# Designing a minibinder for Fis, one substitution at a time

A phenylalanine projects from a helix of our target, the DNA-binding protein Fis from Shewanella baltica, and offers its aromatic ring to a binding partner. We start with a helical minibinder of 77 residues that lies across this ring and the surrounding surface. All structures and binding effects described here are computed, and none is measured.

Target sequence: MFDQTTNTEVHQLTVGKIETANGTIKPQLLRDAVKRAVTNFFAQLDGQEAQEVYEMVLSEVEAPLLDIIMQHTRGNQTRAANMLGINRGTLRKKLKKYGMN

Starting binder sequence: SSEGRKAKIYFNLLANIVIGIVRVAGVTDEEALKKLRKKFNEFAEEVKKDPKLFEKKLLEMRKEAKKVVKEWKAKNQ

This is the structural model for those sequences.
């Protein structure tokens, strides 16, 4: 069965393509890339305890998102917060977390 | 050492996410992705030998990924 993607769902970020084991080409979803990376991570830990995984994984996506939105708004935090759908206070805390203030 | 092995495992978590993001950004040049993966593996080994290099090698990893995406976009405009 071939999986041909003819549209993009609003709740999924679909950028790029991967070839599956049976030769099928389909969009690579960001959620799947993260799932694979985290699955491999726990396999490598082989039962050892993990710490800080939430912040480490989140920061790889959140930091570049904030960087680009701030560039787009030319440093206007009110416009950036509106685009992100978060309040300005929350945005300021996140910018401080990544050294973007 | 055990600290070095753990640092490498954490580094590889981020490296795999970054490779995934590069592919999601649309980079389909498998040779460029293979070279990028090789560089990330070298960074991971350096972190294993000296965990104090963790943050420095993360910055280098992100720089290399950005370069690959930028070069790909320039070719596929």
């Amino acid at each position: 069965m071939f999986d041909q993607t003819t549209n993009t769902e609003v709740h999924q970020l679909t950028v790029g393509k991967i070839e599956t084991a049976n030769g099928t080409i389909k969009p690579q979803l960001l959620r799947d890339a993260v799932k694979r990376a985290v699955t491999n991570f726990f396999a490598q830990l082989d039962g050892q305890e993990a710490q800080e995984v939430y912040e480490m994984v989140l920061s790889e996506v959140e930091a570049p998102l904030l960087d680009i939105i701030m560039q787009h708004t030319r440093g206007n935090q009110t416009r950036a917060a509106n685009m992100l759908g978060i309040n300005r206070g929350t945005l300021r805390k996140k910018l401080k977390k990544y050294g973007m203030n | 050492s055990s600290e070095g092995r753990k640092a490498k495992i954490y580094f590889n978590l981020l490296a795999n996410i970054v490779i995934g993001i590069v592919r999601v950004a649309g980079v389909t040049d498998e040779e460029a992705l293979k070279k990028l993966r090789k560089k990330f593996n070298e960074f991971a080994e350096e972190v294993k030998k000296d965990p104090k290099l963790f943050e420095k090698k993360l910055l280098e990893m992100r720089k290399e990924a950005k370069k690959v995406v930028k070069e790909w976009k320039a070719k596929n405009q």

The binder meets Fis with its first and third helices. Each step makes one substitution in the baseline, meaning the best design so far.

## 1. R62N

Q: Binder Arg62, on helix 3, forms a salt bridge with target Glu60. What happens when it becomes asparagine?

A: The variant scores far below the baseline and is dropped. No reliable binding pose emerges. Asparagine is short and neutral, so loss of the charge pair is a likely cause.

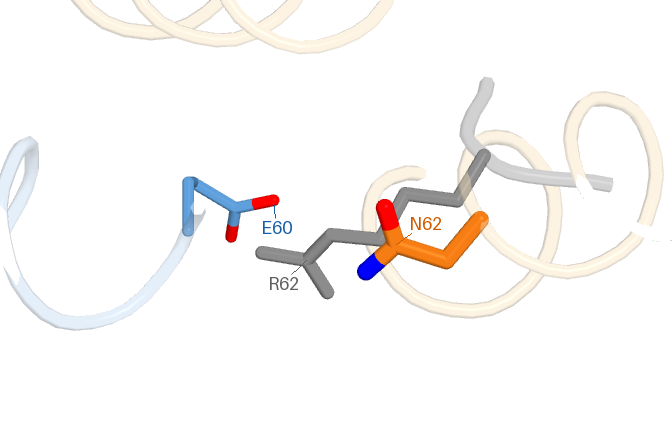
R62N beside target Glu60, with the old side chain gray, the new one orange and target residues blue. Each close-up shows one of several predicted models, with close polar atoms joined by dashes; the text counts only contacts that most of the models share.

## 2. F54M

Q: Also on helix 3, binder Phe54 rests against target Met56. How does methionine fare in its place?

A: The substitution is predicted to be harmful, so Phe54 stays. The binder's placement becomes uncertain, perhaps because a flexible chain supports Met56 less well than a broad, rigid ring.

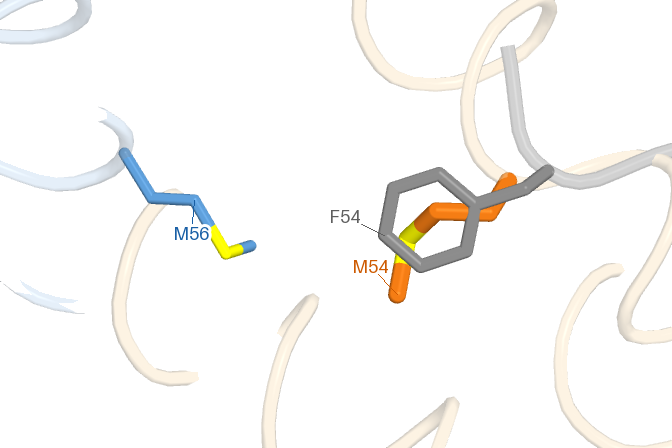
F54M next to target Met56.

## 3. V24A

Q: Binder Val24, late in helix 1, touches target Leu30. What does trimming it to alanine do?

A: It is predicted to be harmless but no help, and the baseline stands. Alanine still reaches Leu30. Binder Ile21 and Thr28 gain contacts with target Leu30 and Pro27 respectively, while binder Arg23 leaves target Gln28. Valine's extra bulk seems dispensable.

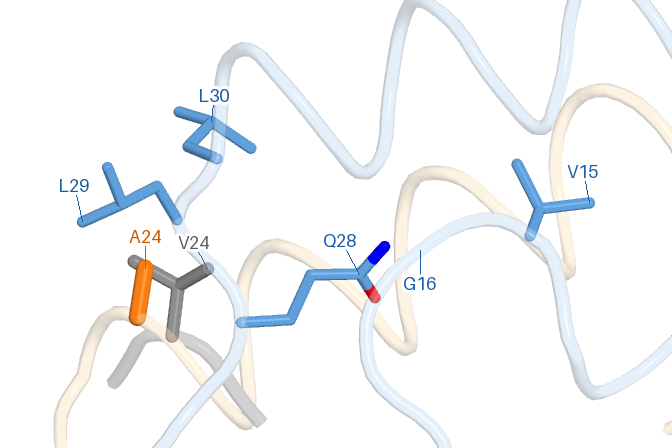
V24A among target Val15, Gly16, Gln28, Leu29 and Leu30.

## 4. A25R

Q: Next door, binder Ala25 has no consistent contact with Fis. What follows from a long, charged arginine here?

A: Expected affinity is about the same, so alanine is retained. Arginine only grazes target Val15 and Ile68. Binder Arg5 and Gly26 gain hydrogen bonds to the target backbone at Gln44 and Val15 respectively, with no evident benefit.

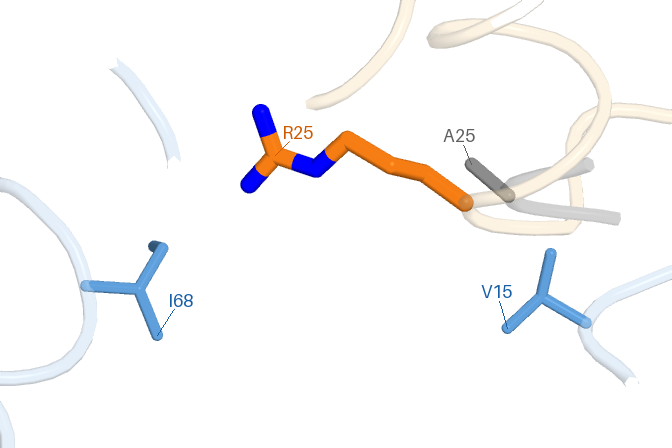
A25R near target Val15 and Ile68.

## 5. Y10W

Q: Binder Tyr10, on helix 1, lies against target Phe41 and Met56 and hydrogen-bonds to the backbone of target Gln51. How does tryptophan compare?

A: This design is expected to be a far weaker binder and is discarded. It finds no dependable pose. The larger ring may fit poorly, and it lacks tyrosine's hydroxyl.

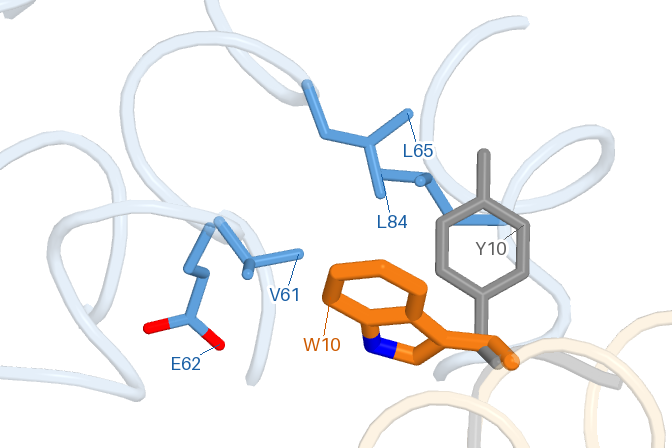
Y10W, with the old binder overlaid on the new pose, near target Val61, Glu62, Leu65 and Leu84.

## 6. Y10L

Q: What if the smaller leucine replaces binder Tyr10 against target Phe41, Met56 and Gln51?

A: The substitution is expected to reduce affinity greatly, and tyrosine stays. Again the complex cannot be placed with confidence. Excess bulk cannot explain both results, which suggests that tyrosine's shape, its hydrogen bond or both matter.

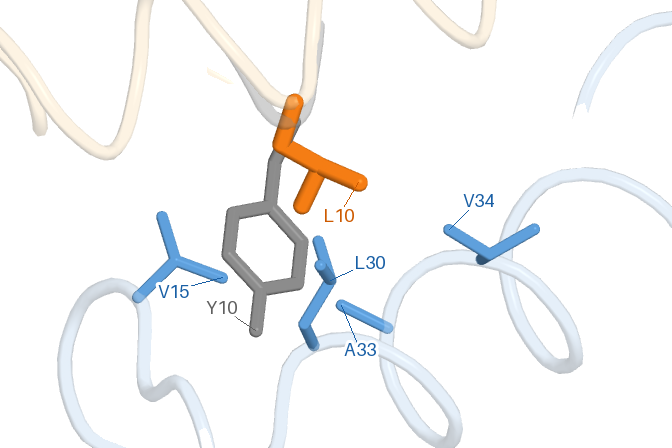
Y10L, with the old binder overlaid on the new pose, near target Val15, Leu30, Ala33 and Val34.

## 7. V24L

Q: Returning to binder Val24 and its contact with target Leu30, what does enlarging it to leucine do?

A: The design scores below the baseline, which keeps valine. There is no trustworthy pose to inspect. Since alanine is tolerated, a reasonable inference is that room here is limited.

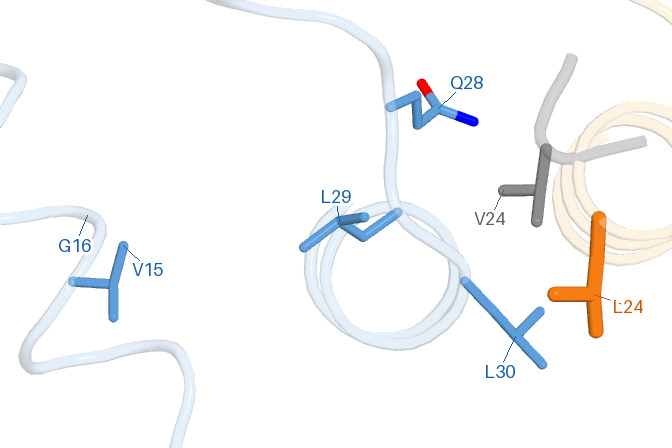
V24L among target Val15, Gly16, Gln28, Leu29 and Leu30.

## 8. R37K

Q: Binder Arg37 sits on helix 2 with no regular target contact. Does exchanging it for lysine, also positive, matter?

A: The exchange is predicted to be harmful and is not kept. Lysine also stays clear of Fis. Binder Ile21 gains contact with target Pro64 and binder Arg23 hydrogen-bonds to target Gln28, while binder Asn16 loses target Ala37. These shifts do not clearly explain the result.

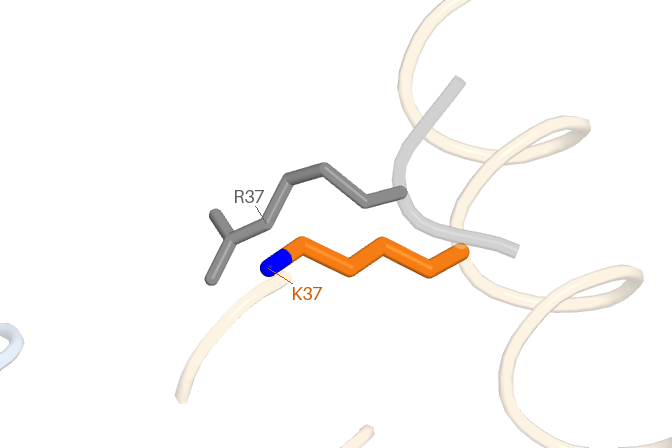
R37K, with no target residue close enough to draw.

## 9. L58R

Q: Binder Leu58, on helix 3, makes no lasting contact with Fis. What does arginine do in this position?

A: It scores far above the baseline, and L58R is carried forward. Arg58 forms a salt bridge with target Glu60 and hydrogen-bonds to target Ser59 and the backbone of target Met56. Binder Val18 also meets Glu60. Arginine's reach and charge probably turn an unused position into a polar anchor.

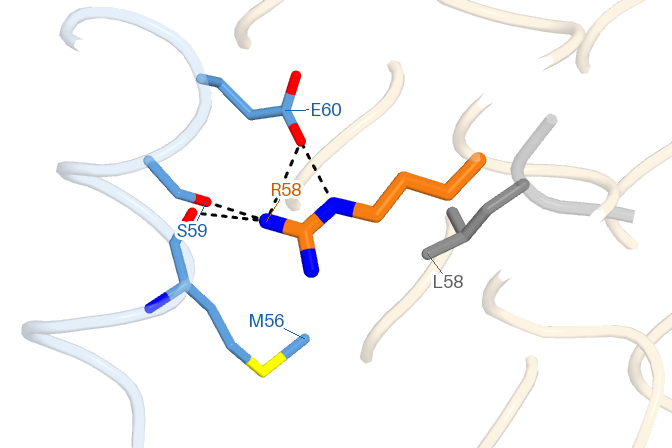
L58R facing target Met56, Ser59 and Glu60.

## 10. K6L

Q: Early in helix 1, binder Lys6 hydrogen-bonds to the backbone of target Glu49. What is the effect of a nonpolar leucine?

A: K6L is predicted to be slightly helpful and joins the baseline. The hydrogen bond is gone, and leucine merely brushes target Leu45 and Gln48. That bond may be worth little in competition with water, and leucine suits helices, but the contacts give no clear explanation.

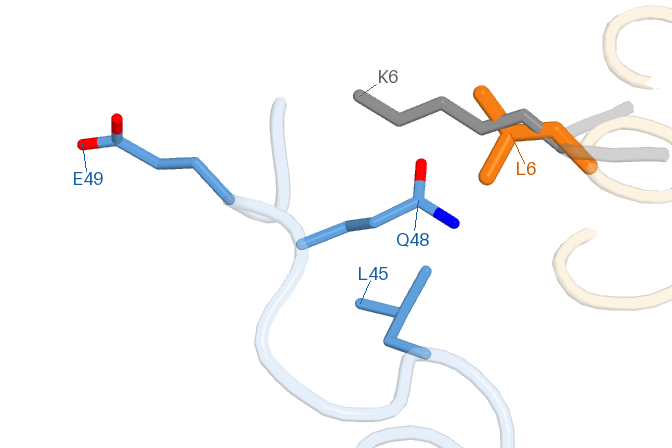
K6L beside target Leu45, Gln48 and Glu49.

## 11. V68L

Q: Binder Val68, on helix 3, has no steady partner on Fis. Does leucine make a difference?

A: The variant scores about level with the baseline and is set aside. Leucine finds no partner either, which may be why. New hydrogen bonds from the binder backbone at Arg23 and Val24 to target Gln28 and Gly16 bring no apparent gain.

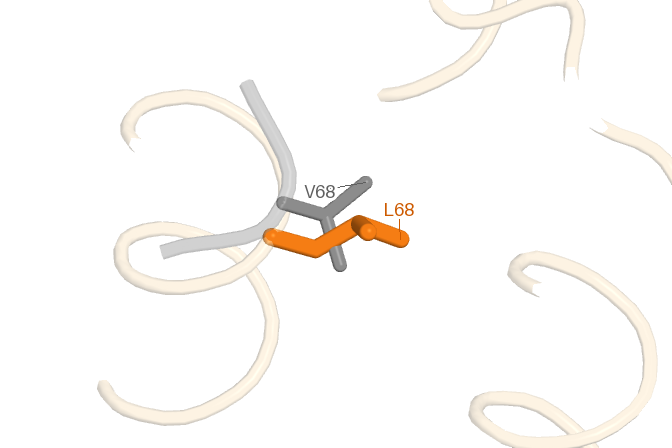
V68L, with no target residue within drawing range.

## 12. I17H

Q: Midway along helix 1, binder Ile17 now contacts target Val34, Ala37 and Glu60. How is histidine received?

A: It is predicted to be very harmful, so isoleucine remains. The model settles on no convincing arrangement. A polar, flat ring is probably a poor match for the hydrocarbon surface of Val34 and Ala37.

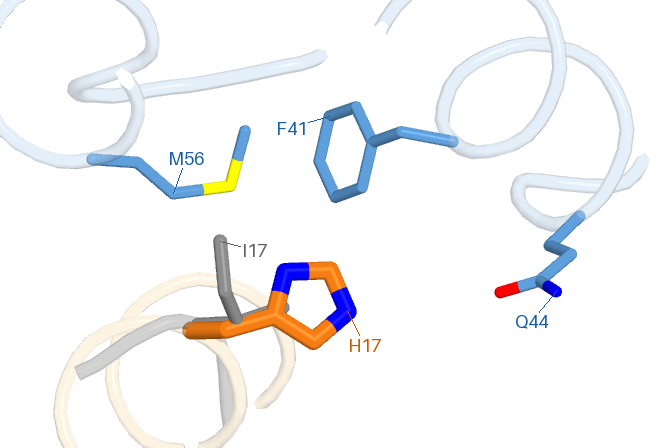
I17H, with the old binder overlaid on the new pose, near target Phe41, Gln44 and Met56.

## 13. L14K

Q: Binder Leu14, on helix 1, leans on target Met56 and Glu60. What happens with a positively charged lysine?

A: Predicted affinity hardly changes, and Leu14 is kept. Lysine preserves both contacts, adds a salt bridge to Glu60, and hydrogen-bonds to target Ser59 and the Met56 backbone. However, binder Arg58 loses those same hydrogen bonds, and binder Phe54 leaves Met56. Despite new bonds from binder Arg5 and Thr28 elsewhere, lysine seems mainly to take over a neighbor's work.

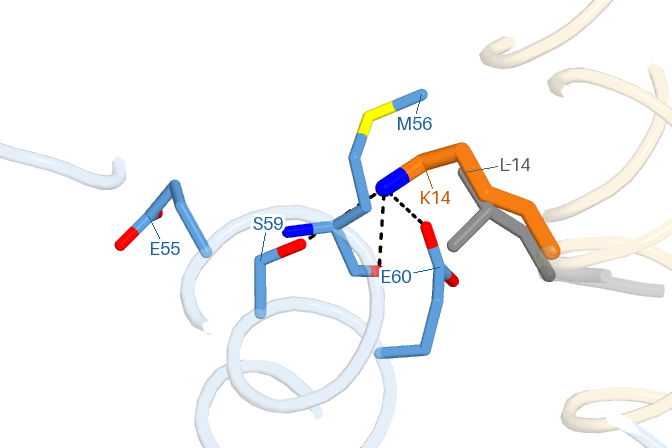
L14K facing target Glu55, Met56, Ser59 and Glu60.

## 14. L13M

Q: Binder Leu13, on helix 1, nestles among target Ala37, Val38, Phe41 and Val57. How does unbranched methionine compare?

A: It is expected to enhance affinity slightly, and L13M enters the baseline. Methionine keeps steady contact only with Phe41 and Val57. Its flexibility may allow a more comfortable fit, although the contacts alone do not explain the gain.

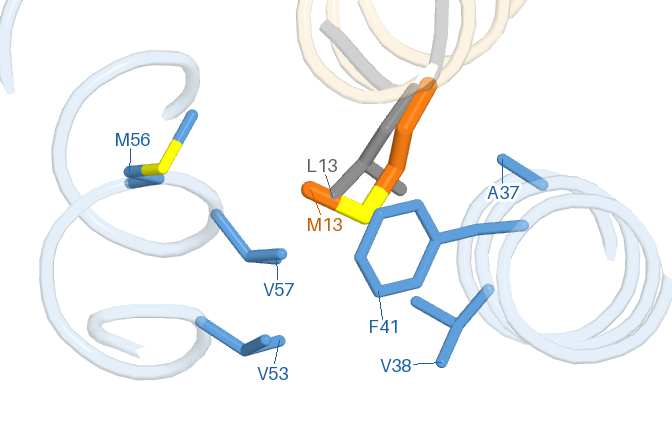
L13M among target Ala37, Val38, Phe41, Val53, Met56 and Val57.

## 15. R62F

Q: Binder Arg62 now touches target Ala63 as well as pairing with target Glu60. With binder Arg58 in place, what does phenylalanine at 62 do?

A: A much weaker binder is expected, so Arg62 stays. The ring contacts target Ala63, Pro64, Asp67 and Met100, but the salt bridge disappears. Among other shifts, binder Ile9 and Val18 lose target Leu45 and Glu60 respectively. Together with R62N, this points to a need for positive charge.

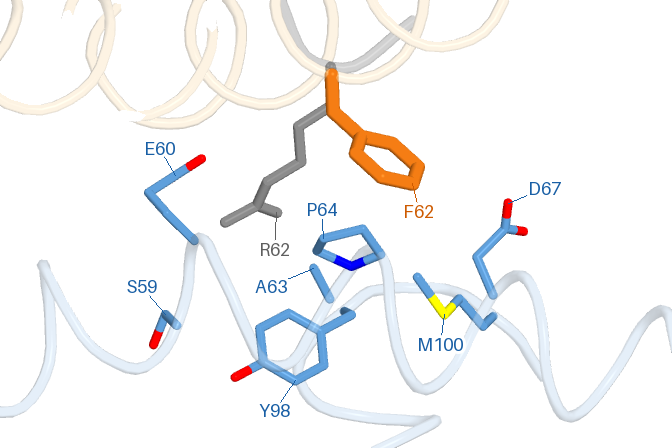
R62F near target Glu60, Ala63, Pro64, Asp67 and Met100.

## 16. I21L

Q: Binder Ile21, on helix 1, sits against target Val61. What comes of using its isomer, leucine?

A: The substitution is expected to reduce affinity and is left behind. Leucine meets target Leu30 instead, binder Asn16 and Ile19 pick up the target's N-terminus, and binder Ile9 loses target Leu45. Isoleucine's branching may be better suited to Val61.

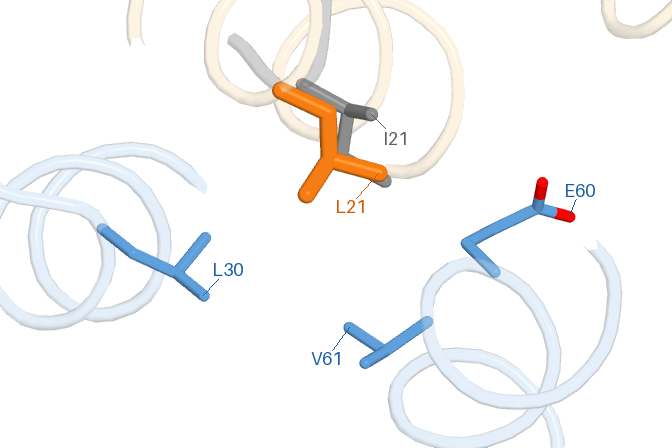
I21L near target Leu30, Glu60 and Val61.

## 17. L6F

Q: Binder Leu6 makes only glancing contact with target Leu45 and Gln48. What does the larger phenylalanine change?

A: It is predicted to be harmless, with no advantage, so leucine stays. The ring packs against both residues. Binder Met13 gains target Ala37 and Val38, and binder Arg23 gains target Gln28. Extra packing at this end of the interface apparently adds little.

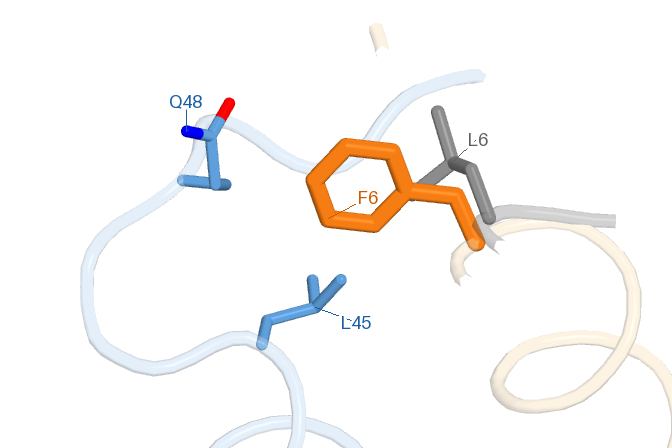
L6F beside target Leu45 and Gln48.

## 18. M13A

Q: Binder Met13 contacts target Phe41 and Val57. What follows when it is shortened to alanine?

A: The design scores far below the baseline, and methionine is retained. Alanine reaches only Phe41. Binder Val18, Ile21 and Phe54 lose target Glu60, Val61 and Met56 respectively, while binder Ile21 and Arg23 find new partners. An underfilled hydrophobic patch probably lets the interface shift.

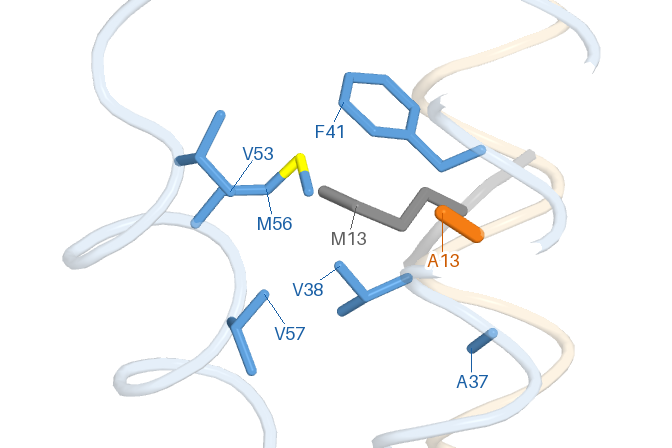
M13A among target Ala37, Val38, Phe41, Val53, Met56 and Val57.

## 19. Y10M

Q: Binder Tyr10 still lies against target Phe41 and Met56 and bonds to the target backbone at Gln51. How does methionine fare?

A: It is expected to make a weaker binder, so Tyr10 remains. Methionine keeps both packing contacts but loses the hydrogen bond, which suggests that the hydroxyl matters. Other contacts move too: binder Arg5 gains a salt bridge with target Asp46, while binder Asn16 and Arg62 leave target Ala37 and Ala63.

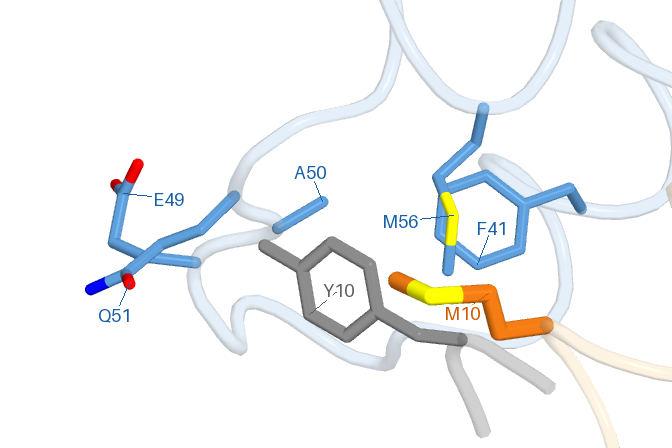
Y10M near target Phe41, Glu49, Ala50, Gln51 and Met56.

## What Fis wants from a binder

The best design carries K6L, L13M and L58R. It scores far above the start, with the largest gain coming from L58R, and its interface is predicted with moderate confidence.

Final binder sequence: SSEGRLAKIYFNMLANIVIGIVRVAGVTDEEALKKLRKKFNEFAEEVKKDPKLFEKKRLEMRKEAKKVVKEWKAKNQ

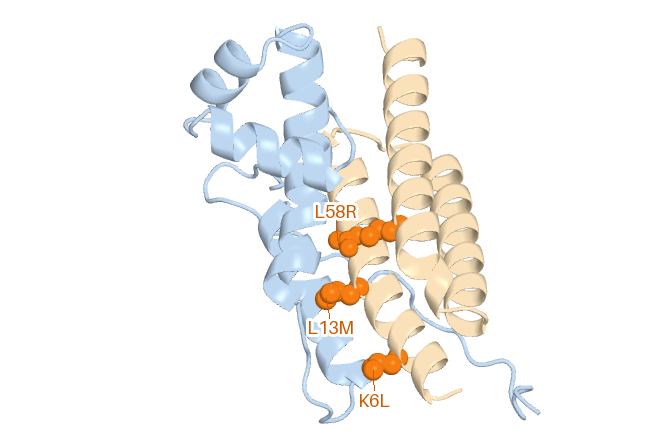
The whole final complex, with the target pale blue, the binder pale orange and the side chains changed by K6L, L13M and L58R as orange spheres.

On binder helix 1, the predictions favor a hydrophobic face covering target Ala37, Phe41, Met56, Val57 and Val61. Binder position 10 prefers tyrosine, which combines packing with a hydrogen bond to the target backbone at Gln51. Position 13 does best with methionine, closely followed by leucine, and positions 17 and 21 favor isoleucine over the alternatives tried. Binder Ile9, Asn16 and Val18 also make contact but are untested.

On binder helix 3, the predictions favor phenylalanine at 54 against target Met56, and arginines at both 58 and 62 paired with target Glu60. Binder Lys66 adds an untested salt bridge to target Asp67.

There is more freedom at binder position 6, which accepts leucine or phenylalanine, at 14, which accepts leucine or lysine, and at 24, which accepts valine or alanine. The predictions argue against removing the charge at 62, shrinking 13, putting a polar ring at 17, enlarging 24, or replacing Tyr10 or Arg37 with the residues tried. They favor giving an unused position a complementary partner on Fis over adding contacts that displace existing ones.